Changing a minibinder against a Por secretion system sorting domain protein

The target is a Por secretion system C-terminal sorting domain-containing protein from Bacteroidaceae, possibly just one domain of it.

Target sequence: MDKRSNKTFEFQLDTEKGVLCLSDLLINTMVYLYNDNGYLQVKELCISSSLTLELPKRGTYVLVILHPASEVVVRRIIY

Starting binder: MESKVERIKEIMKEIVEYLVKNGMSKEQIKKSGDEIIELARLFLENEEDNKEEILEQLSDFFEYLIKKYNQ

Predicted complex (target, then binder):
């Protein structure tokens, strides 16, 4: 990979508790989480390197990670 | 019930507005274009036979947003 491998963050889903843990985030990363119908569930500005999100119910979500120093990242989350 | 296409457009608008507010140029936002369209694809995965036509409309909408907000 070359300079496109700019994804430095990791995420881990605890499928038992419905908790999504994001780590290695850049400061001032905006995190959006949508349900599968496109309704916003979470909007968080991360001021540290990590963020923990509680998923409100079982289902499929779309995670969107925004930071001015990197390209947009979109991931499907299945809980 | 609001259509999923209209919901996707709202999401695309929020993303582009965020990027513009943070000073990203048209070129920087365009680099994320494939990922933003992938967002649309994820929402449409089990949808209609006209998925390709819808994705083309959303791609045009993305280009419209970039032009509108990067004056």
């Amino acid at each position: 990979m070359d300079k496109r491998s700019n994804k430095t963050f990791e995420f881990q889903l605890d499928t038992e508790k419905g908790v999504l843990c994001l780590s290695d985030l850049l400061i001032n990363t905006m995190v959006y989480l949508y349900n599968d119908n496109g309704y916003l569930q979470v909007k968080e500005l991360c001021i540290s390197s990590s963020l923990t999100l509680e998923l409100p119910k079982r289902g499929t979500y779309v995670l969107v990670i925004l930071h001015p120093a990197s390209e947009v990242v979109v991931r499907r989350i299945i809980y | 019930m609001e259509s999923k296409v209209e919901r996707i457009k709202e999401i695309m608008k929020e993303i582009v507005e965020y990027l513009v507010k943070n000073g990203m140029s048209k070129e920087q936002i365009k680099k994320s274009g494939d990922e933003i369209i992938e967002l649309a694809r994820l929402f449409l995965e089990n949808e209609e036979d006209n998925k390709e036509e819808i994705l083309e409309q959303l791609s045009d909408f993305f280009e419209y947003l970039i032009k509108k907000y990067n004056q």

Nothing was measured in a laboratory: all structures and effects on binding are computed predictions.

1. The first trial made S32R/I36V in the starting design, which served as the parent, meaning the best design so far. Both residues lay in the binder's second helix against target V72, and S32 also hydrogen-bonded to its backbone. The pair was predicted to be harmless but no better, so the parent stayed. R32 still touched V72 while bonding instead to the backbone of target P68 and S70, and the shorter V36 made no steady contact.

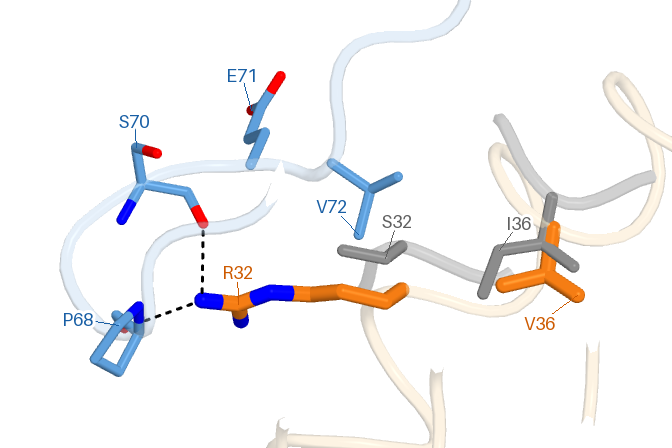
S32R/I36V beside target P68, S70, E71 and V72, with old side chains in gray, new ones in orange and target residues in blue. These views use one predicted model apiece and draw its polar contacts as dashes; the text counts only contacts that most of the models share.

2. R7H/Y18L altered the first helix, where R7 rested on target Y39 and Y18 on target M30 and L66. This variant was predicted to bind much more weakly and was dropped. It could not be placed reliably on the target. Shortening both side chains may have removed support near each end of the helix, though their separate effects were unknown.

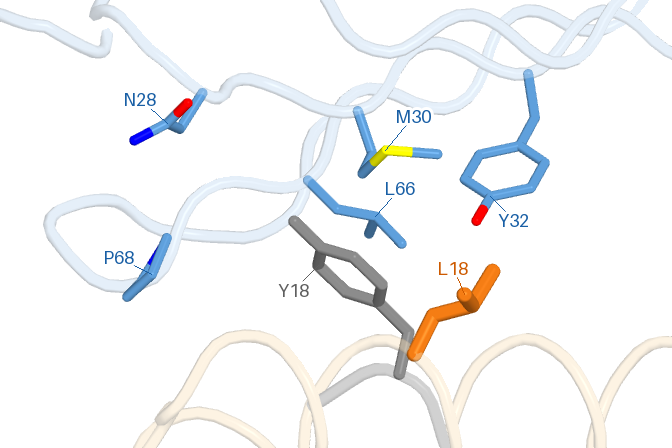
Y18L with target N28, M30, Y32, L66 and P68.

3. Q28E added a negative charge to the second helix, at a residue with no steady target contact. The change was predicted to be helpful, and the variant became the parent. E28 made no lasting contact either, while binder Y18 shifted from target M30 to H67 and binder I36 loosened from target V72. These contacts did not explain the gain.

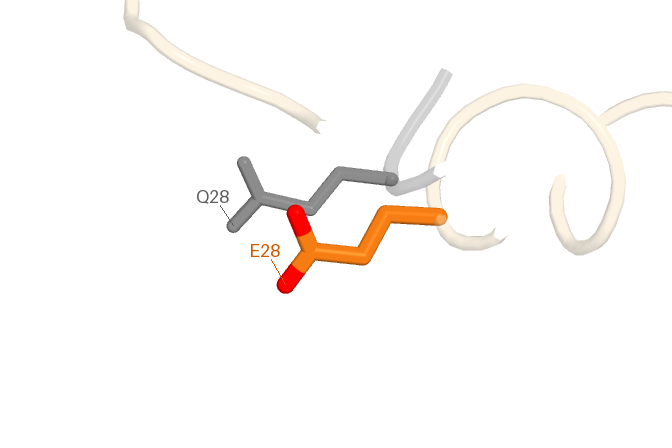
Q28E, with no target residue near enough to draw.

4. Next came R7G/S32T. In the new parent, R7 lay against target Y39 and hydrogen-bonded to it and to the backbone of target N37, while S32 still bonded to target V72. The pair was predicted to be very harmful and was discarded. No dependable binding pose emerged. Glycine offers none of arginine's side-chain bonds and tends to destabilize helices, but the branched threonine may also have contributed.

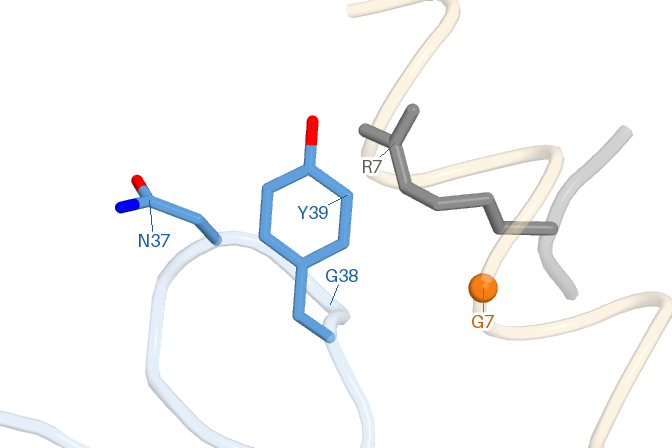
R7G with target N37, G38 and Y39.

5. F43W enlarged an aromatic residue of the second helix that sat against target Y34, D36, G38 and V62. The variant was predicted to bind far more weakly, leaving the parent in place. W43 kept most of those neighbors but lost D36. Despite new contacts from binder E14 and Y18, binder R7 lost its bond to target N37, and binder E35 slipped off target V72 and V73. The larger ring probably shifted the binder on the target.

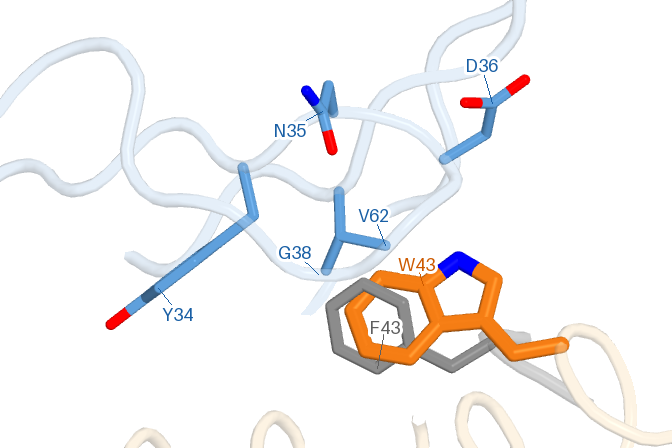
F43W with target Y34, N35, D36, G38 and V62.

6. I11L changed the branching of a first-helix side chain that touched target Y34. Though chemically modest, it was predicted to be very harmful and was not kept. L11 still reached Y34, but binder I15 lost target V64 and binder E35 lost its packing against target V73 and V74. Isoleucine's shape, beyond its hydrophobicity, seemed to matter for seating the helices.

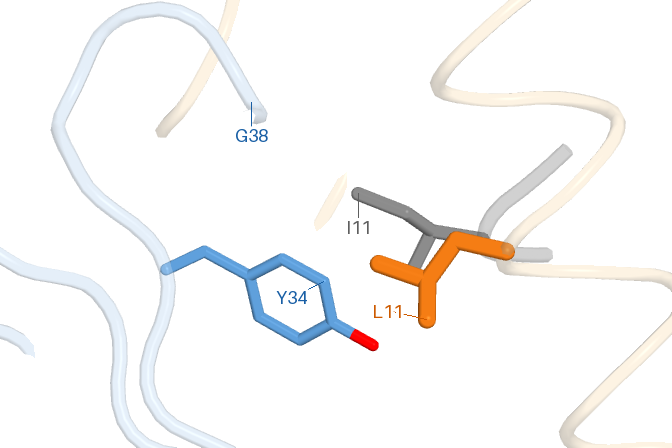
I11L with target Y34 and G38.

7. I11K put a long, charged side chain in place of the same isoleucine beside target Y34. This variant was predicted to bind much more weakly and was set aside. K11 touched Y34 and bonded to the backbone of target G38, but binder K4 and R7 lost their backbone bonds to target D36 and N37. As with leucine, a different shape apparently disturbed the surrounding fit, and the charge may have added a cost.

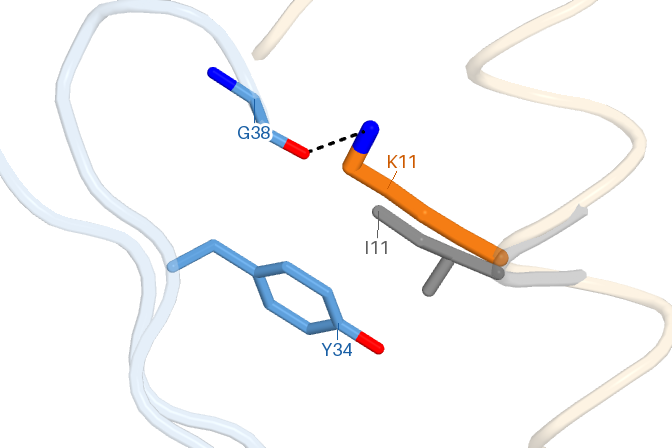
I11K with target Y34 and G38.

8. R7H/K31Y replaced the arginine bonded to target N37 and Y39, along with a second-helix lysine that only grazed target E71. The combination was predicted to be harmful, and the parent stood. Y31 gained a hydrogen bond to E71, but H7 reached only target G38, and binder K4 came away from target D36 and N37. Every variant lacking R7 had fared worse, suggesting that its reach mattered, although it was never changed alone.

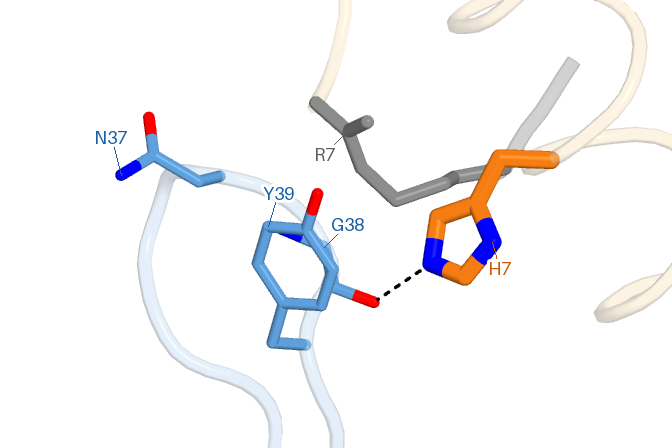
R7H with target N37, G38 and Y39.

9. I36A/E45D shortened two second-helix residues: I36 brushed target V72, and E45 formed a salt bridge with target R76. Together they were predicted to be harmless, without displacing the parent. A36 had no steady contact, while D45 preserved the bridge. Position 36 seemed to offer the interface little, and either acidic side chain could reach R76.

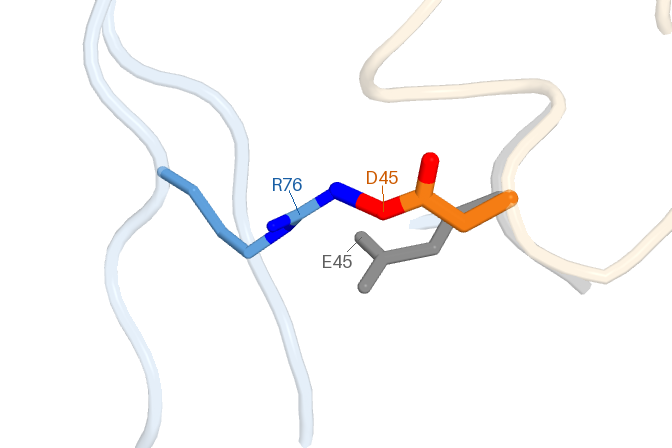
E45D with target R76.

10. M24W/F43L enlarged a loop residue that touched target P68 and shrank the one against target Y34, D36, G38 and V62. The variant was predicted to bind more tightly and became the parent. W24 lay against target R4 and S70 and hydrogen-bonded to the backbone of P68, while L43 gave up only Y34. Binder E14 also gained a salt bridge with target K43. The broad ring may have suited the target's loops and leucine the space beside V62, but neither change was tested alone.

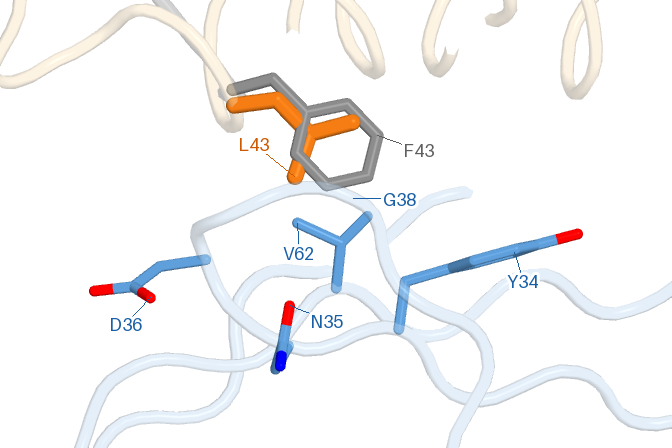
F43L with target Y34, N35, D36, G38 and V62.

11. L39Q/L42Q made two second-helix leucines polar. L39 had rested on target V62 and V74, and L42 on target V62 and R76. The pair was predicted to be very harmful and was rejected. No reliable complex was obtained, probably because the valines on these target strands offer glutamine's amide no side-chain hydrogen bonds to replace those it makes with water.

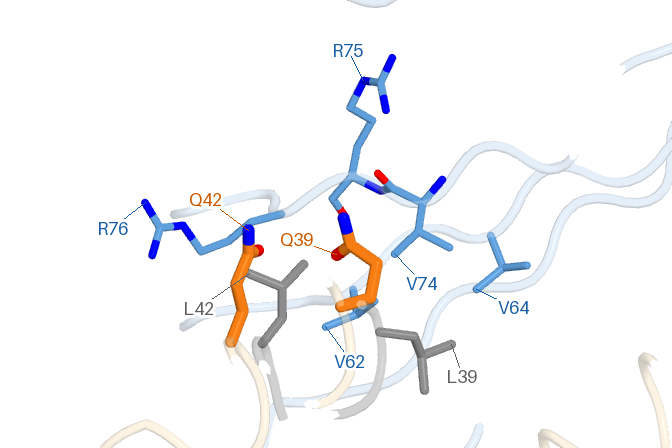
L39Q/L42Q laid onto the parent's pose, with target V62, V64, V74, R75 and R76.

12. L19V/L39E trimmed a first-helix leucine touching target V72 and put an acid in place of the one on target V62 and V74. The resulting design was predicted to bind far more weakly and was not carried forward. Its position on the target was again uncertain. Burying a charge against valines was a likely cause, though the shorter V19 could have shared the blame.

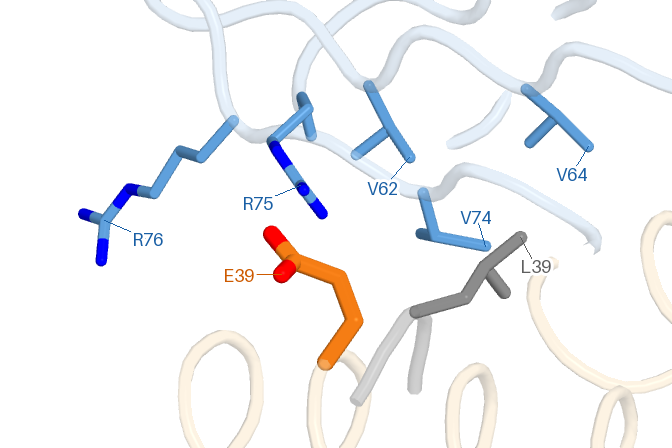
L39E with target V62, V64, V74, R75 and R76.

13. E35Q neutralized a second-helix residue that lay along target V72, V73 and V74, bonded to the V74 backbone and formed a salt bridge with target R75. The change was predicted to be harmless but no improvement, so the parent remained. Q35 kept the backbone bond and the V72 contact while losing the rest. The salt bridge therefore appeared dispensable.

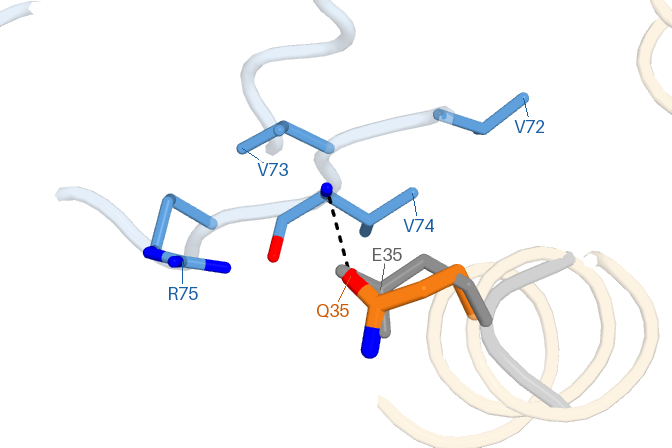
E35Q with target V72, V73, V74 and R75.

14. E27K reversed the charge of a second-helix residue that had no lasting target contact. It was predicted to be harmless, with no gain to carry forward. K27 also stayed clear of the target, which probably explained why either charge served.

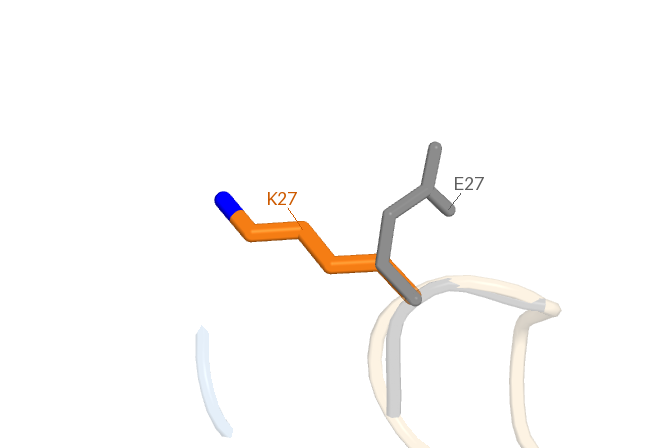
E27K, with no target residue within drawing distance.

15. I66V removed a methyl group in the third helix, where I66 made no steady target contact. The variant was predicted to bind about as tightly as the parent, which was retained. V66 likewise stayed out of the interface, and the binder seemed to tolerate the trim.

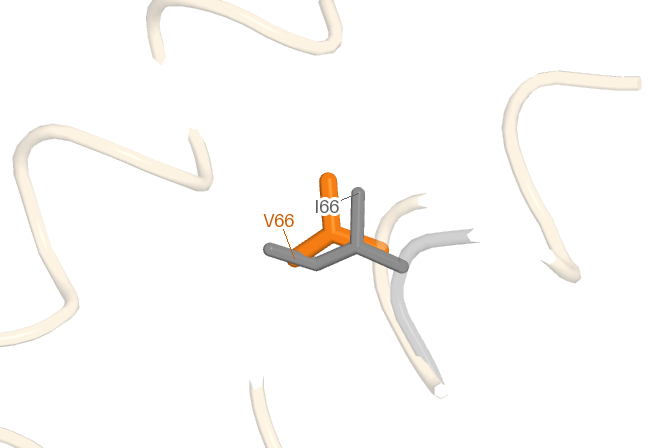
I66V, with no target residue close enough to show.

16. M1S/L39V changed the binder's first residue, which had no steady target contact, and shortened the leucine on target V62 and V74. This pair was predicted to be helpful and gave the new parent. S1 remained free of the target. V39 kept V74 but lost V62, and neighboring binder E38 now touched V74 too. Unlike glutamine or glutamate, valine kept the site hydrophobic, and its smaller size may have let the helix settle closer. A contribution from M1S could not be excluded.

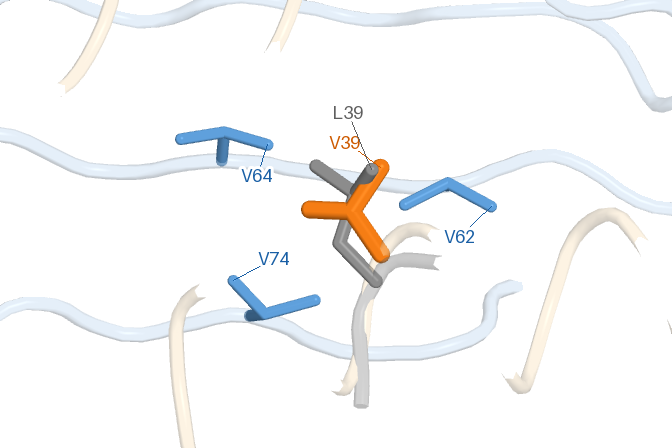
L39V with target V62, V64 and V74.

17. I54L swapped isomers at a third-helix position that did not steadily touch the target. The swap was predicted to be harmless, and the parent was unchanged. L54 made no lasting contact either. Side-chain shape apparently mattered less here than at position 11, within the interface.

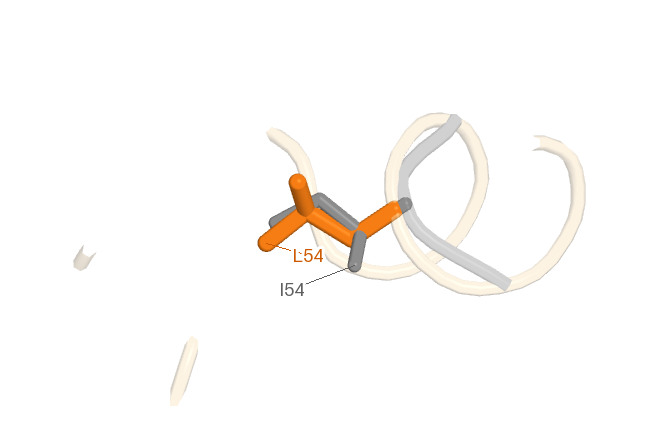
I54L, with no target residue near enough to appear.

18. I11W/E38V replaced the isoleucine against target Y34 and G38 and the glutamate against target V74. The variant was predicted to bind much more weakly and was dropped. W11 reached target Y34, V62 and V64, but V38 had no steady contact. Binder W24 lost its bond to target P68, and binder E35 its packing on target V72 and V73. The bulky ring probably disturbed the fit, consistent with the other replacements of I11, although E38V may have added to the loss.

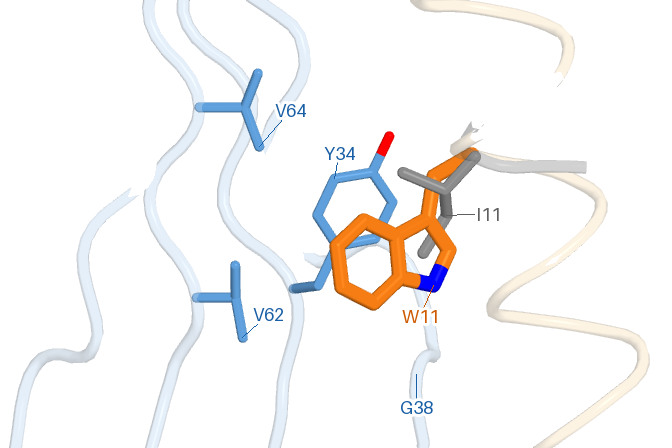
I11W with target Y34, G38, V62 and V64.

The best design overall came from trial 16 and carried M1S/M24W/Q28E/L39V/F43L. It was predicted to bind much more tightly than the starting design, with a confidently modelled interface. In this complex E28 formed a salt bridge with target R4, a contact not seen when that change was introduced.

Final binder: SESKVERIKEIMKEIVEYLVKNGWSKEEIKKSGDEIIEVARLLLENEEDNKEEILEQLSDFFEYLIKKYNQ

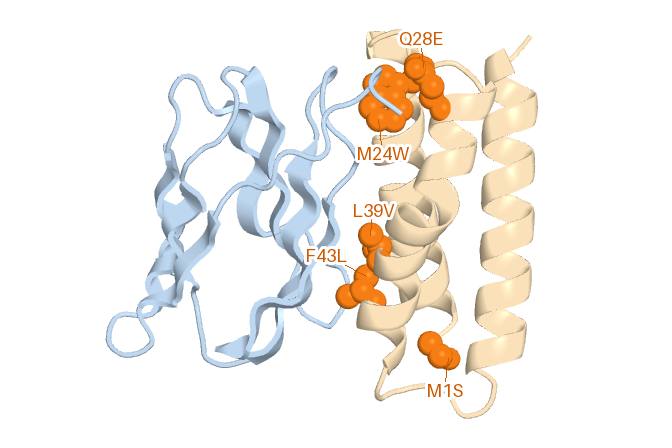
The whole final complex, with the target in pale blue, the binder in pale orange and side chains that differ from the start as orange spheres.

For this target, the predictions favor well-fitted hydrophobic side chains against its strands. The binder should keep isoleucine at 11 against target Y34, with valine at 39 and leucines at 42 and 43 covering target V62 and V74. I15, Y18 and L19 extend that surface over target M30, V64, L66 and V72, though none was tested alone.

Around the edges, the predictions favor arginine at binder position 7 for target N37 and Y39, tryptophan at 24 beside the target's P68 loop, and glutamate at 28 near target R4. Several of these preferences rest on paired changes. Position 35 can hold glutamate or glutamine to bond with the target's V74 backbone, and position 45 either acid to meet target R76. The changes to avoid are replacements of I11, tryptophan at 43, loss of R7, and polar or charged side chains facing the target's valines from 39 and 42.